# Fitting a nanobody to a bacterial VOC domain protein

How does a binder grip a surface that is both greasy and polar? This site on a bacterial VOC domain-containing protein mixes flexible methionines and aromatic rings with charged side chains and exposed backbone. Covering hydrocarbon generally pays, but any polar group buried along with it loses its water and needs a new partner.

Target sequence: MQIGTTSLLVDNQEKALQFYTELLGFNKKTDLMIGSDYRWLTVTASTAAGEVELLLQPMMFPEAKAYQETLYRVGSPFIAFRTANIQDDYERLKAAGVIFRMEPTKMEQGMVSSFFEDGCGNIIHLYQL

Starting nanobody: QVQLVETGGGLVQPGGSLRLSCTASGYKFEWFGHNWVRQAPGKGLEWLSGIAPVSGYTYYVDSVKGRFTISRDNAKNTLYLQMNSLQPDDTAVYFCARQFFSGLIVILDYWGQGTQVTVSS

Folding the sequences together gives this model.
């Protein structure tokens, strides 16, 4: 058993796809219609086999929207991404117009952390070990 | 270089009020959340209240809602706790702590020295 797919709530799937592929450099993996009205849309961080797929999931009920809004309001990231070079990613994403809530900052245990917004309702925790 | 210093503790009669202050230095104050935590004599730590980074949204444990008010002044790098209707079981050392979220985990990475609050006749 392996974790194959994890979900991220987004307010607009096409806007999310543009952000995650064009700005973050992720790859579109799956883009299928299920039935007449549900788009199953995933991205991966690389093209390597067995990569975890990030499902760009629409909010289908009010409680999902309330959950995302609560996390945003309290400053909680929805998900965390690990990077090998947080300063390079920060400079590239900042230059591309990504809104950073916290610039790369060294934490007490030596982890370097930054928070940015995906423009889809979420705060993302970017970190380097 | 990160430093938090609490002031404003003291002795107060039951039903009285106190305002605690916590002055921060060595970091961008509004980038982080901040919290008040207390420790009664011989007891563990009890989280009381927090204020979110950037937005300033406030939240409280149920036992202090309506009596305690957290606030901040970003220009002065200062966190406050207004405590009203104090009772003897509010007697504790009160700490401020800096917070960030790692995922859904709240991490309190830097703490002040604490300030004593004693509620007694």
């Amino acid at each position: 058993m392996q974790i194959g797919t994890t979900s991220l709530l987004v307010d607009n799937q096409e806007k999310a796809l543009q952000f995650y592929t064009e700005l973050l450099g992720f790859n579109k993996k799956t883009d299928l219609m299920i039935g007449s009205d549900y788009r199953w849309l995933t991205v991966t961080a690389s093209t390597a086999a067995g990569e975890v797929e990030l499902l760009l999931q629409p909010m289908m009920f009010p409680e999902a929207k309330a959950y995302q809004e609560t996390l945003y309001r309290v400053g909680s990231p929805f998900i965390a991404f690990r990077t090998a070079n947080i300063q390079d990613d920060y400079e590239r994403l900042k230059a591309a117009g990504v809104i950073f809530r916290m610039e790369p900052t060294k934490m007490e245990q030596g982890m370097v952390s930054s928070f940015f917004e995906d423009g889809c309702g979420n705060i993302i925790h970017l970190y380097q070990l | 270089q990160v430093q938090l210093v609490e002031t404003g503790g003291g002795l107060v009669q039951p039903g009285g009020s106190l305002r605690l202050s916590c002055t921060a230095s060595g970091y961008k104050f509004e980038w982080f959340g901040h919290n008040w935590v207390r420790q009664a004599p011989g007891k563990g730590l009890e989280w009381l209240s927090g204020i979110a980074p950037v937005s300033g949204y406030t939240y409280y444990v149920d036992s202090v809602k309506g009596r305690f008010t957290i606030s901040r002044d970003n220009a002065k790098n200062t966190l406050y706790l207004q405590m009203n209707s104090l009772q003897p079981d509010d007697t504790a050392v009160y700490f401020c702590a800096r917070q960030f979220f790692s995922g859904l985990i709240v991490i309190l990475d830097y703490w002040g020295q604490g300030t004593q609050v004693t509620v007694s006749s």

Residues are numbered sequentially along each chain, without an antibody numbering scheme. At the start, the binder's CDR1 loop lay against target Met102, Glu103 and Met107, while CDR2 met target Arg73 to Gly75 and Arg101. CDR3 reached from target Leu71 and the Gly75 to Pro77 loop across to the strands carrying Met107, Met111 and Phe115.

Nothing was measured in the lab: all structures and outcomes here are computed predictions. Each design was made from the best one so far, called the parent, and compared with it.

Design 1. V54I+S102R changed binder Val54 in CDR2, which rested against target Arg101, and binder Ser102 in CDR3, which grazed target His125. Computed against the starting nanobody, the pair was positive for binding and became the parent. Ile54 kept the Arg101 contact, the new arginine lay against target Met111, and binder Phe100 gained a contact with target His125. The longer side chains may have improved packing, but this design alone could not apportion the credit.

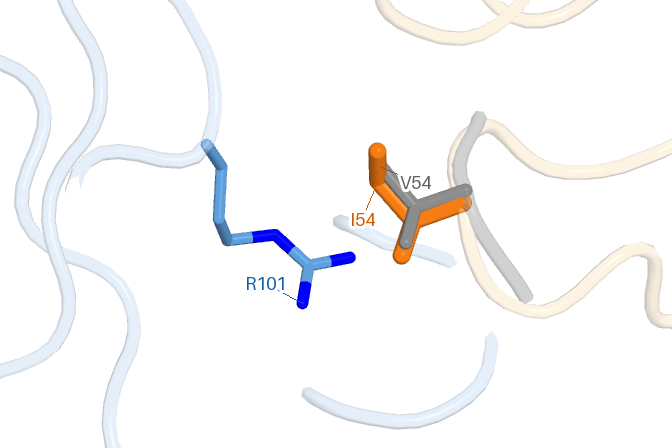
V54I beside target Arg101, with the old side chain in gray, the new one in orange and the target in blue. Here and below, any dashes link polar atoms that lie close in one sampled model; the text counts only contacts that most of the models share.

Design 2. S55L replaced a CDR2 serine that hydrogen-bonded to the backbone of target Arg73. The predicted outcome for engagement of the target was a loss. Leu55 found target Tyr72, but its side chain cannot form a hydrogen bond, and the new greasy contact apparently did not repay the missing polar one.

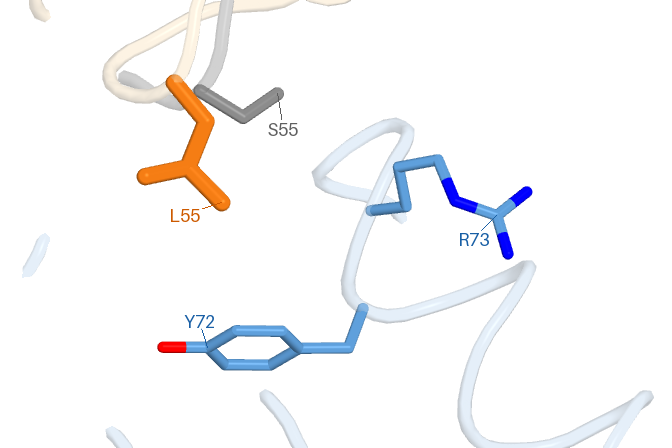
S55L with target Tyr72 and Arg73.

Design 3. L104F put an aromatic ring in CDR3, where binder Leu104 had leaned on target Leu71. If this mutation were made, binding would probably be untouched, so the parent stayed. Phe104 only brushed target Pro77 and Phe78, suggesting that the extra bulk found no snug place to sit.

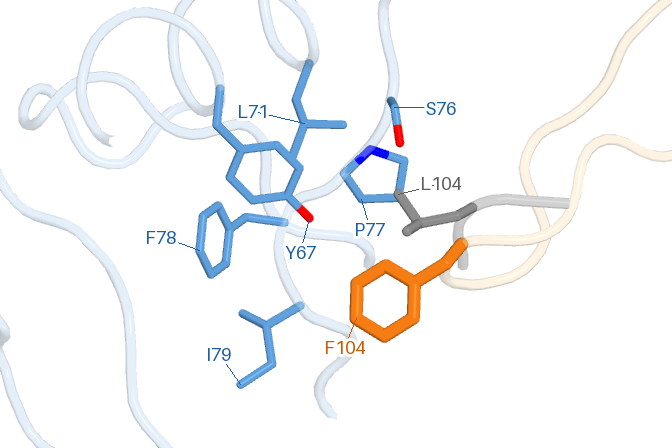
L104F among target Tyr67, Leu71 and Ser76 to Ile79.

Design 4. W31F shrank the CDR1 tryptophan that covered target Met102 and Glu103. In this variant, modelled recognition of the target was poorer than in the parent. Phe31 touched the same residues and binder Lys28 gained a salt bridge to target Glu103, while binder Phe100 lost target His125. The broader indole probably covered this loop better, in a way the salt bridge could not replace.

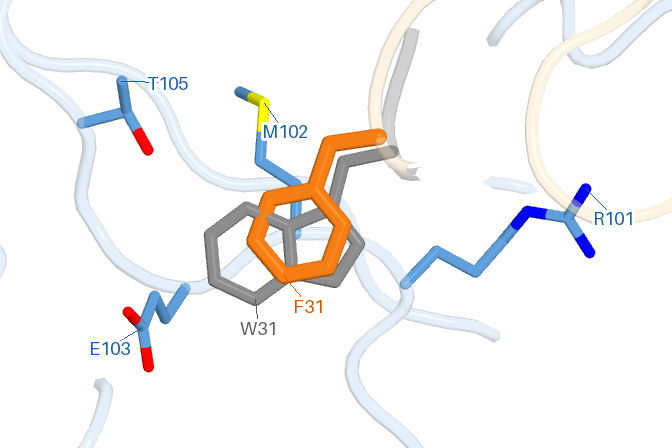
W31F near target Arg101, Met102, Glu103 and Thr105.

Design 5. F100M replaced the CDR3 ring nestled among target Met107, Met111, Ser113, Phe115 and His125. Introduced into the parent, it was a predicted setback for binding. Met100 held on to Met107 alone. Methionine is hydrophobic too, so this strand surface seems to call for the breadth and rigidity of a ring as well.

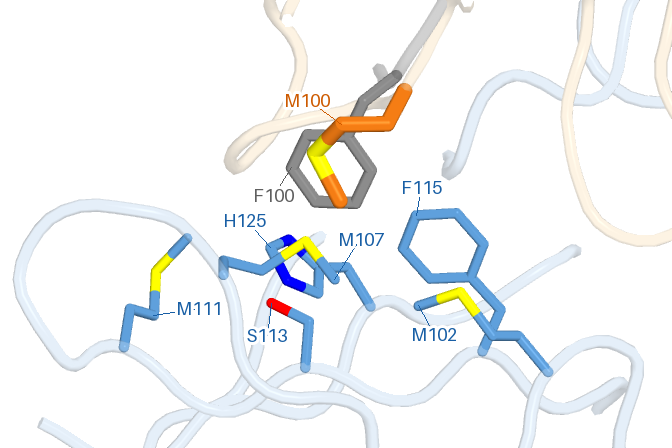
F100M facing target Met102, Met107, Met111, Ser113, Phe115 and His125.

Design 6. L104Y exchanged the binder leucine next to target Leu71 for a ring bearing a hydroxyl. The variant was expected to bind on a par with the parent and was not kept. Tyr104 lay against target Tyr67, Leu71 and Phe78 and hydrogen-bonded to Tyr67 and the Phe78 backbone, while binder Tyr57 lost target Val74. The cost of stripping water from polar groups, or of accommodating the ring, may have cancelled the gains.

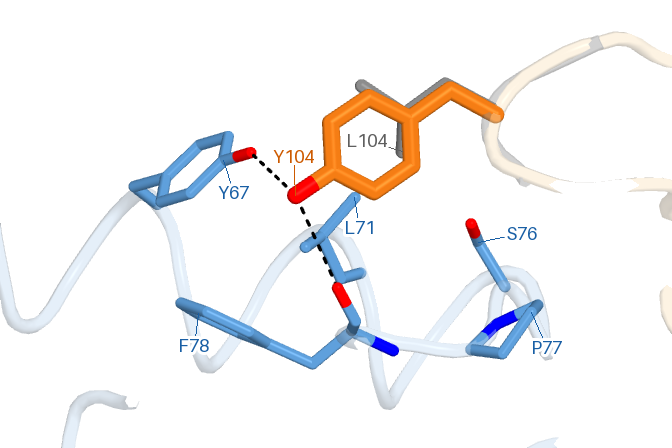
L104Y with target Tyr67, Leu71, Ser76, Pro77 and Phe78.

Design 7. Y57W enlarged the CDR2 tyrosine lying across target Arg73 and Val74 at the end of a helix. Against the parent, the computed effect on binding was flat. Trp57 retained only Arg73, and binder Phe100 slipped away from target His125. The larger ring apparently found no additional surface worth covering.

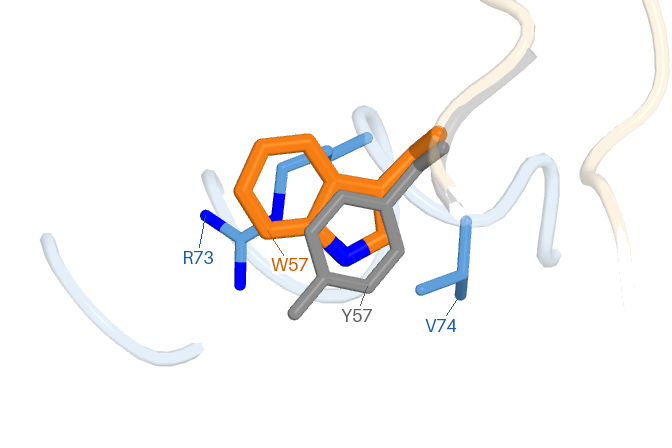
Y57W beside target Arg73 and Val74.

Design 8. Y57Q+F101R replaced binder Tyr57, which touched target Arg73 and Val74, and Phe101 in CDR3, which lay along target Val74, Gly75, Ser76 and Pro77. The predicted result for target engagement was a large loss. The nanobody could no longer be placed reliably, so no new contacts could be read. Putting a charge where a ring had fitted closely is a plausible cause, though either mutation could have contributed.

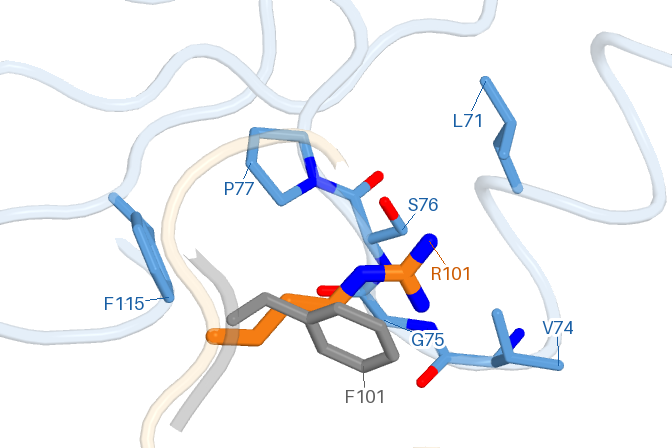
F101R, laid onto the earlier design's pose, with target Leu71, Val74 to Pro77 and Phe115.

Design 9. L104H brought a small polar ring to the binder position that contacted target Leu71. With this mutation, binding would be expected to stay about the same. His104 kept Leu71 and hydrogen-bonded to target Tyr67 and Ser76, while binder Pro53 lost target Gly75. As with tyrosine, the new bonds may have done little more than replace bonds to water.

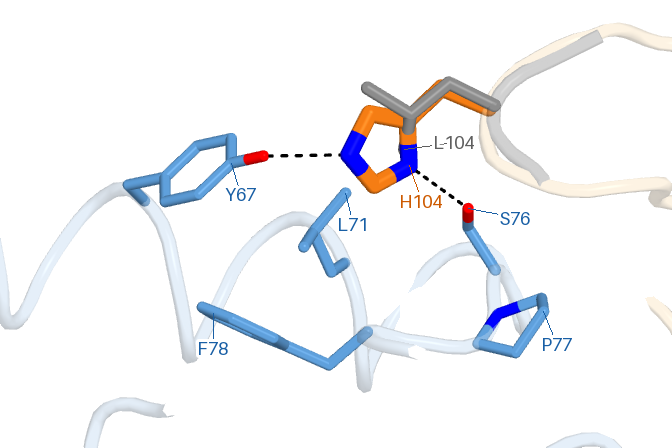
L104H among target Tyr67, Leu71, Ser76, Pro77 and Phe78.

Design 10. F32Y added a hydroxyl to the CDR1 phenylalanine resting on target Met102. Predicted recognition of the target fell below that of the parent. Tyr32 still met Met102, so the contacts did not explain the drop. One possibility is that the hydroxyl sat in greasy surroundings without a partner.

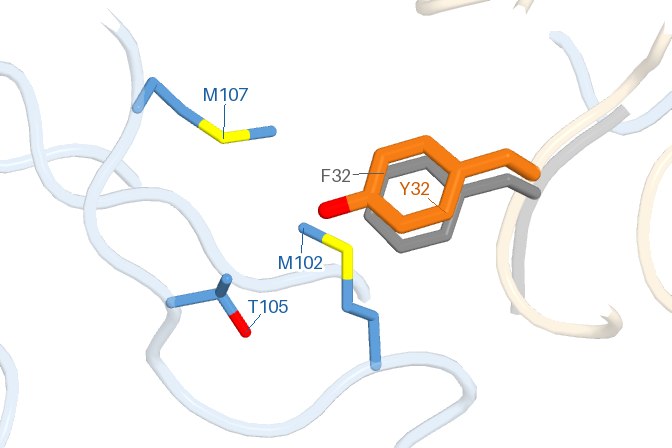
F32Y near target Met102, Thr105 and Met107.

Design 11. L104I moved the branch point of the binder side chain that touched target Leu71. In this nanobody, the change was modelled as neutral for binding. Ile104 made only glancing contact with target Tyr67, Leu71, Ser76 and Pro77. Since the looser fit had no evident cost, leucine's packing had probably contributed little.

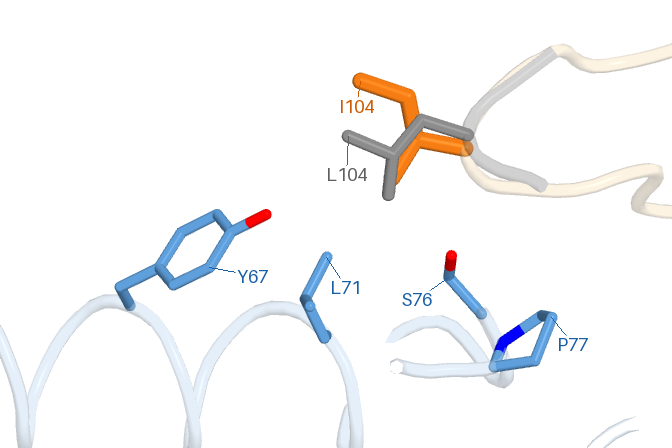
L104I with target Tyr67, Leu71, Ser76 and Pro77.

Design 12. F101T put a small polar residue in place of the CDR3 ring spanning target Val74 to Pro77. The variant was predicted to bind far more loosely than the parent. Thr101 reached Ser76 and Pro77 but lost Val74 and Gly75. Glycine leaves the backbone open for a flat ring to lie on, and threonine was probably too short to use that surface. This also made the removal of Phe101 a likely contributor in design 8.

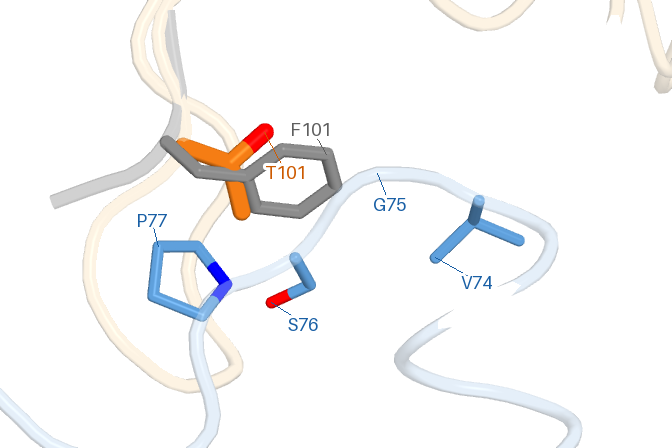
F101T against target Val74, Gly75, Ser76 and Pro77.

Design 13. I54V returned binder Ile54, next to target Arg101, to the original valine while leaving binder Arg102 in place. Computed binding was level with the parent, which kept its isoleucine. Val54 still touched Arg101, although binder Phe100 lost target His125. Because this variant differed from the start only by S102R, it pointed to the arginine as the main source of the gain in design 1.

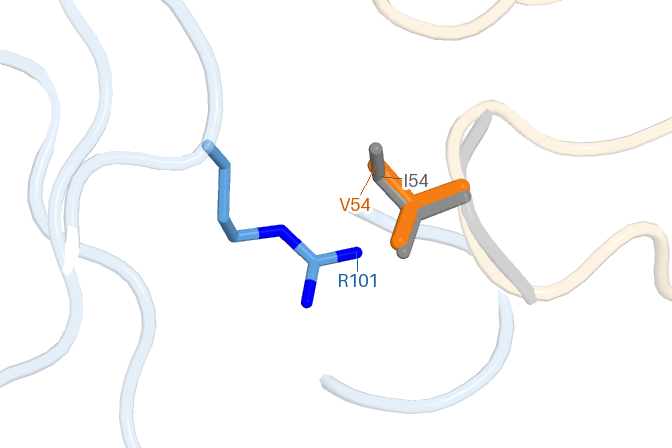
I54V beside target Arg101.

Design 14. V106P changed a CDR3 valine that had no lasting contact with the target. The predicted outcome for engagement was an improvement, and this design became the parent. Pro106 made no persistent contact either, and binder Phe100 lost target His125, so the contacts offered no explanation. Proline restricts the backbone and may have favored a loop shape suited to the site.

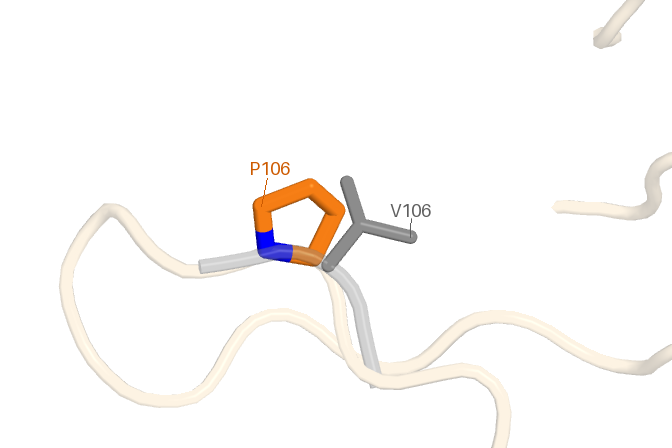
V106P, with no target residue close enough to be drawn.

Design 15. L104Q placed an amide at binder position 104, whose leucine lay against target Phe78 in the new parent. The prediction was that binding would improve, and the mutation was carried forward. Gln104 touched target Leu71 and hydrogen-bonded to target Tyr67 and the Phe78 backbone. Tyrosine had made those bonds without a gain, so they cannot be the whole reason. A slim, flexible side chain may have formed them with less strain, or binder Pro106, absent from the earlier variants here, may have helped.

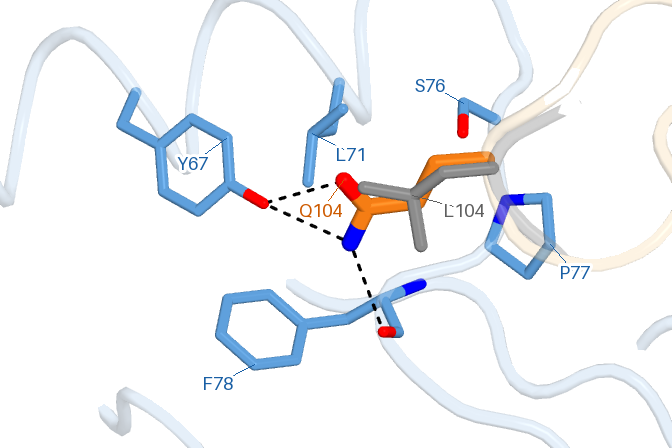
L104Q among target Tyr67, Leu71, Ser76, Pro77 and Phe78.

Design 16. I54D introduced a negative charge where binder Ile54 rested against target Arg101. It was a computed setback for binding. Asp54 only skimmed target Arg73 and Arg101 and formed no salt bridge. Binder Pro53 also lost target Gly75, and binder Ser55 lost its bond to the Arg73 backbone. Valine and isoleucine probably suited the hydrocarbon stretch of the arginine, whereas a short, strongly hydrated carboxylate seems to have unsettled CDR2.

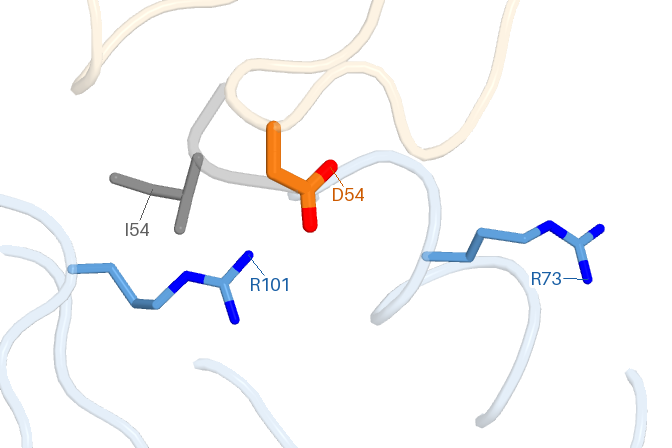
I54D with target Arg73 and Arg101.

The best overall was design 15, carrying V54I+S102R+L104Q+V106P. It was predicted to bind far better than the starting nanobody, with a confidently modelled interface.

Final sequence: QVQLVETGGGLVQPGGSLRLSCTASGYKFEWFGHNWVRQAPGKGLEWLSGIAPISGYTYYVDSVKGRFTISRDNAKNTLYLQMNSLQPDDTAVYFCARQFFRGQIPILDYWGQGTQVTVSS

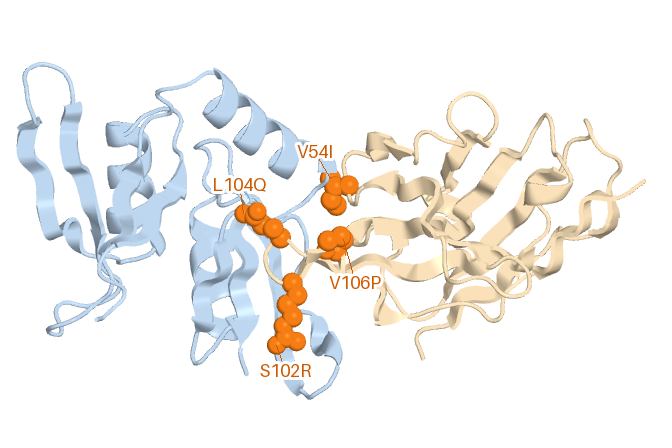
The final complex, with the target in pale blue, the binder in pale orange and the side chains that differ from the start as orange spheres.

The predictions favor a binder built around aromatic side chains: Phe100 on the target's methionine-rich strands, Phe101 along target Val74 to Pro77, and Trp31 and Phe32 over target Met102. Around that core, they favor a small hydrogen-bonding residue at binder position 55, a branched hydrophobic one at 54, and arginine at 102 lying against target Met111. Tyrosine and tryptophan served about equally at binder position 57. In CDR3, the preferred combination was proline at 106 with glutamine at the otherwise tolerant position 104, within reach of target Tyr67 and the Phe78 backbone.

The same predictions argue against shrinking or removing the binder's rings at 31, 100 and especially 101, adding a hydroxyl at 32, trading the Ser55 hydrogen bond for hydrophobic bulk, or placing aspartate at 54 simply because a target arginine is nearby.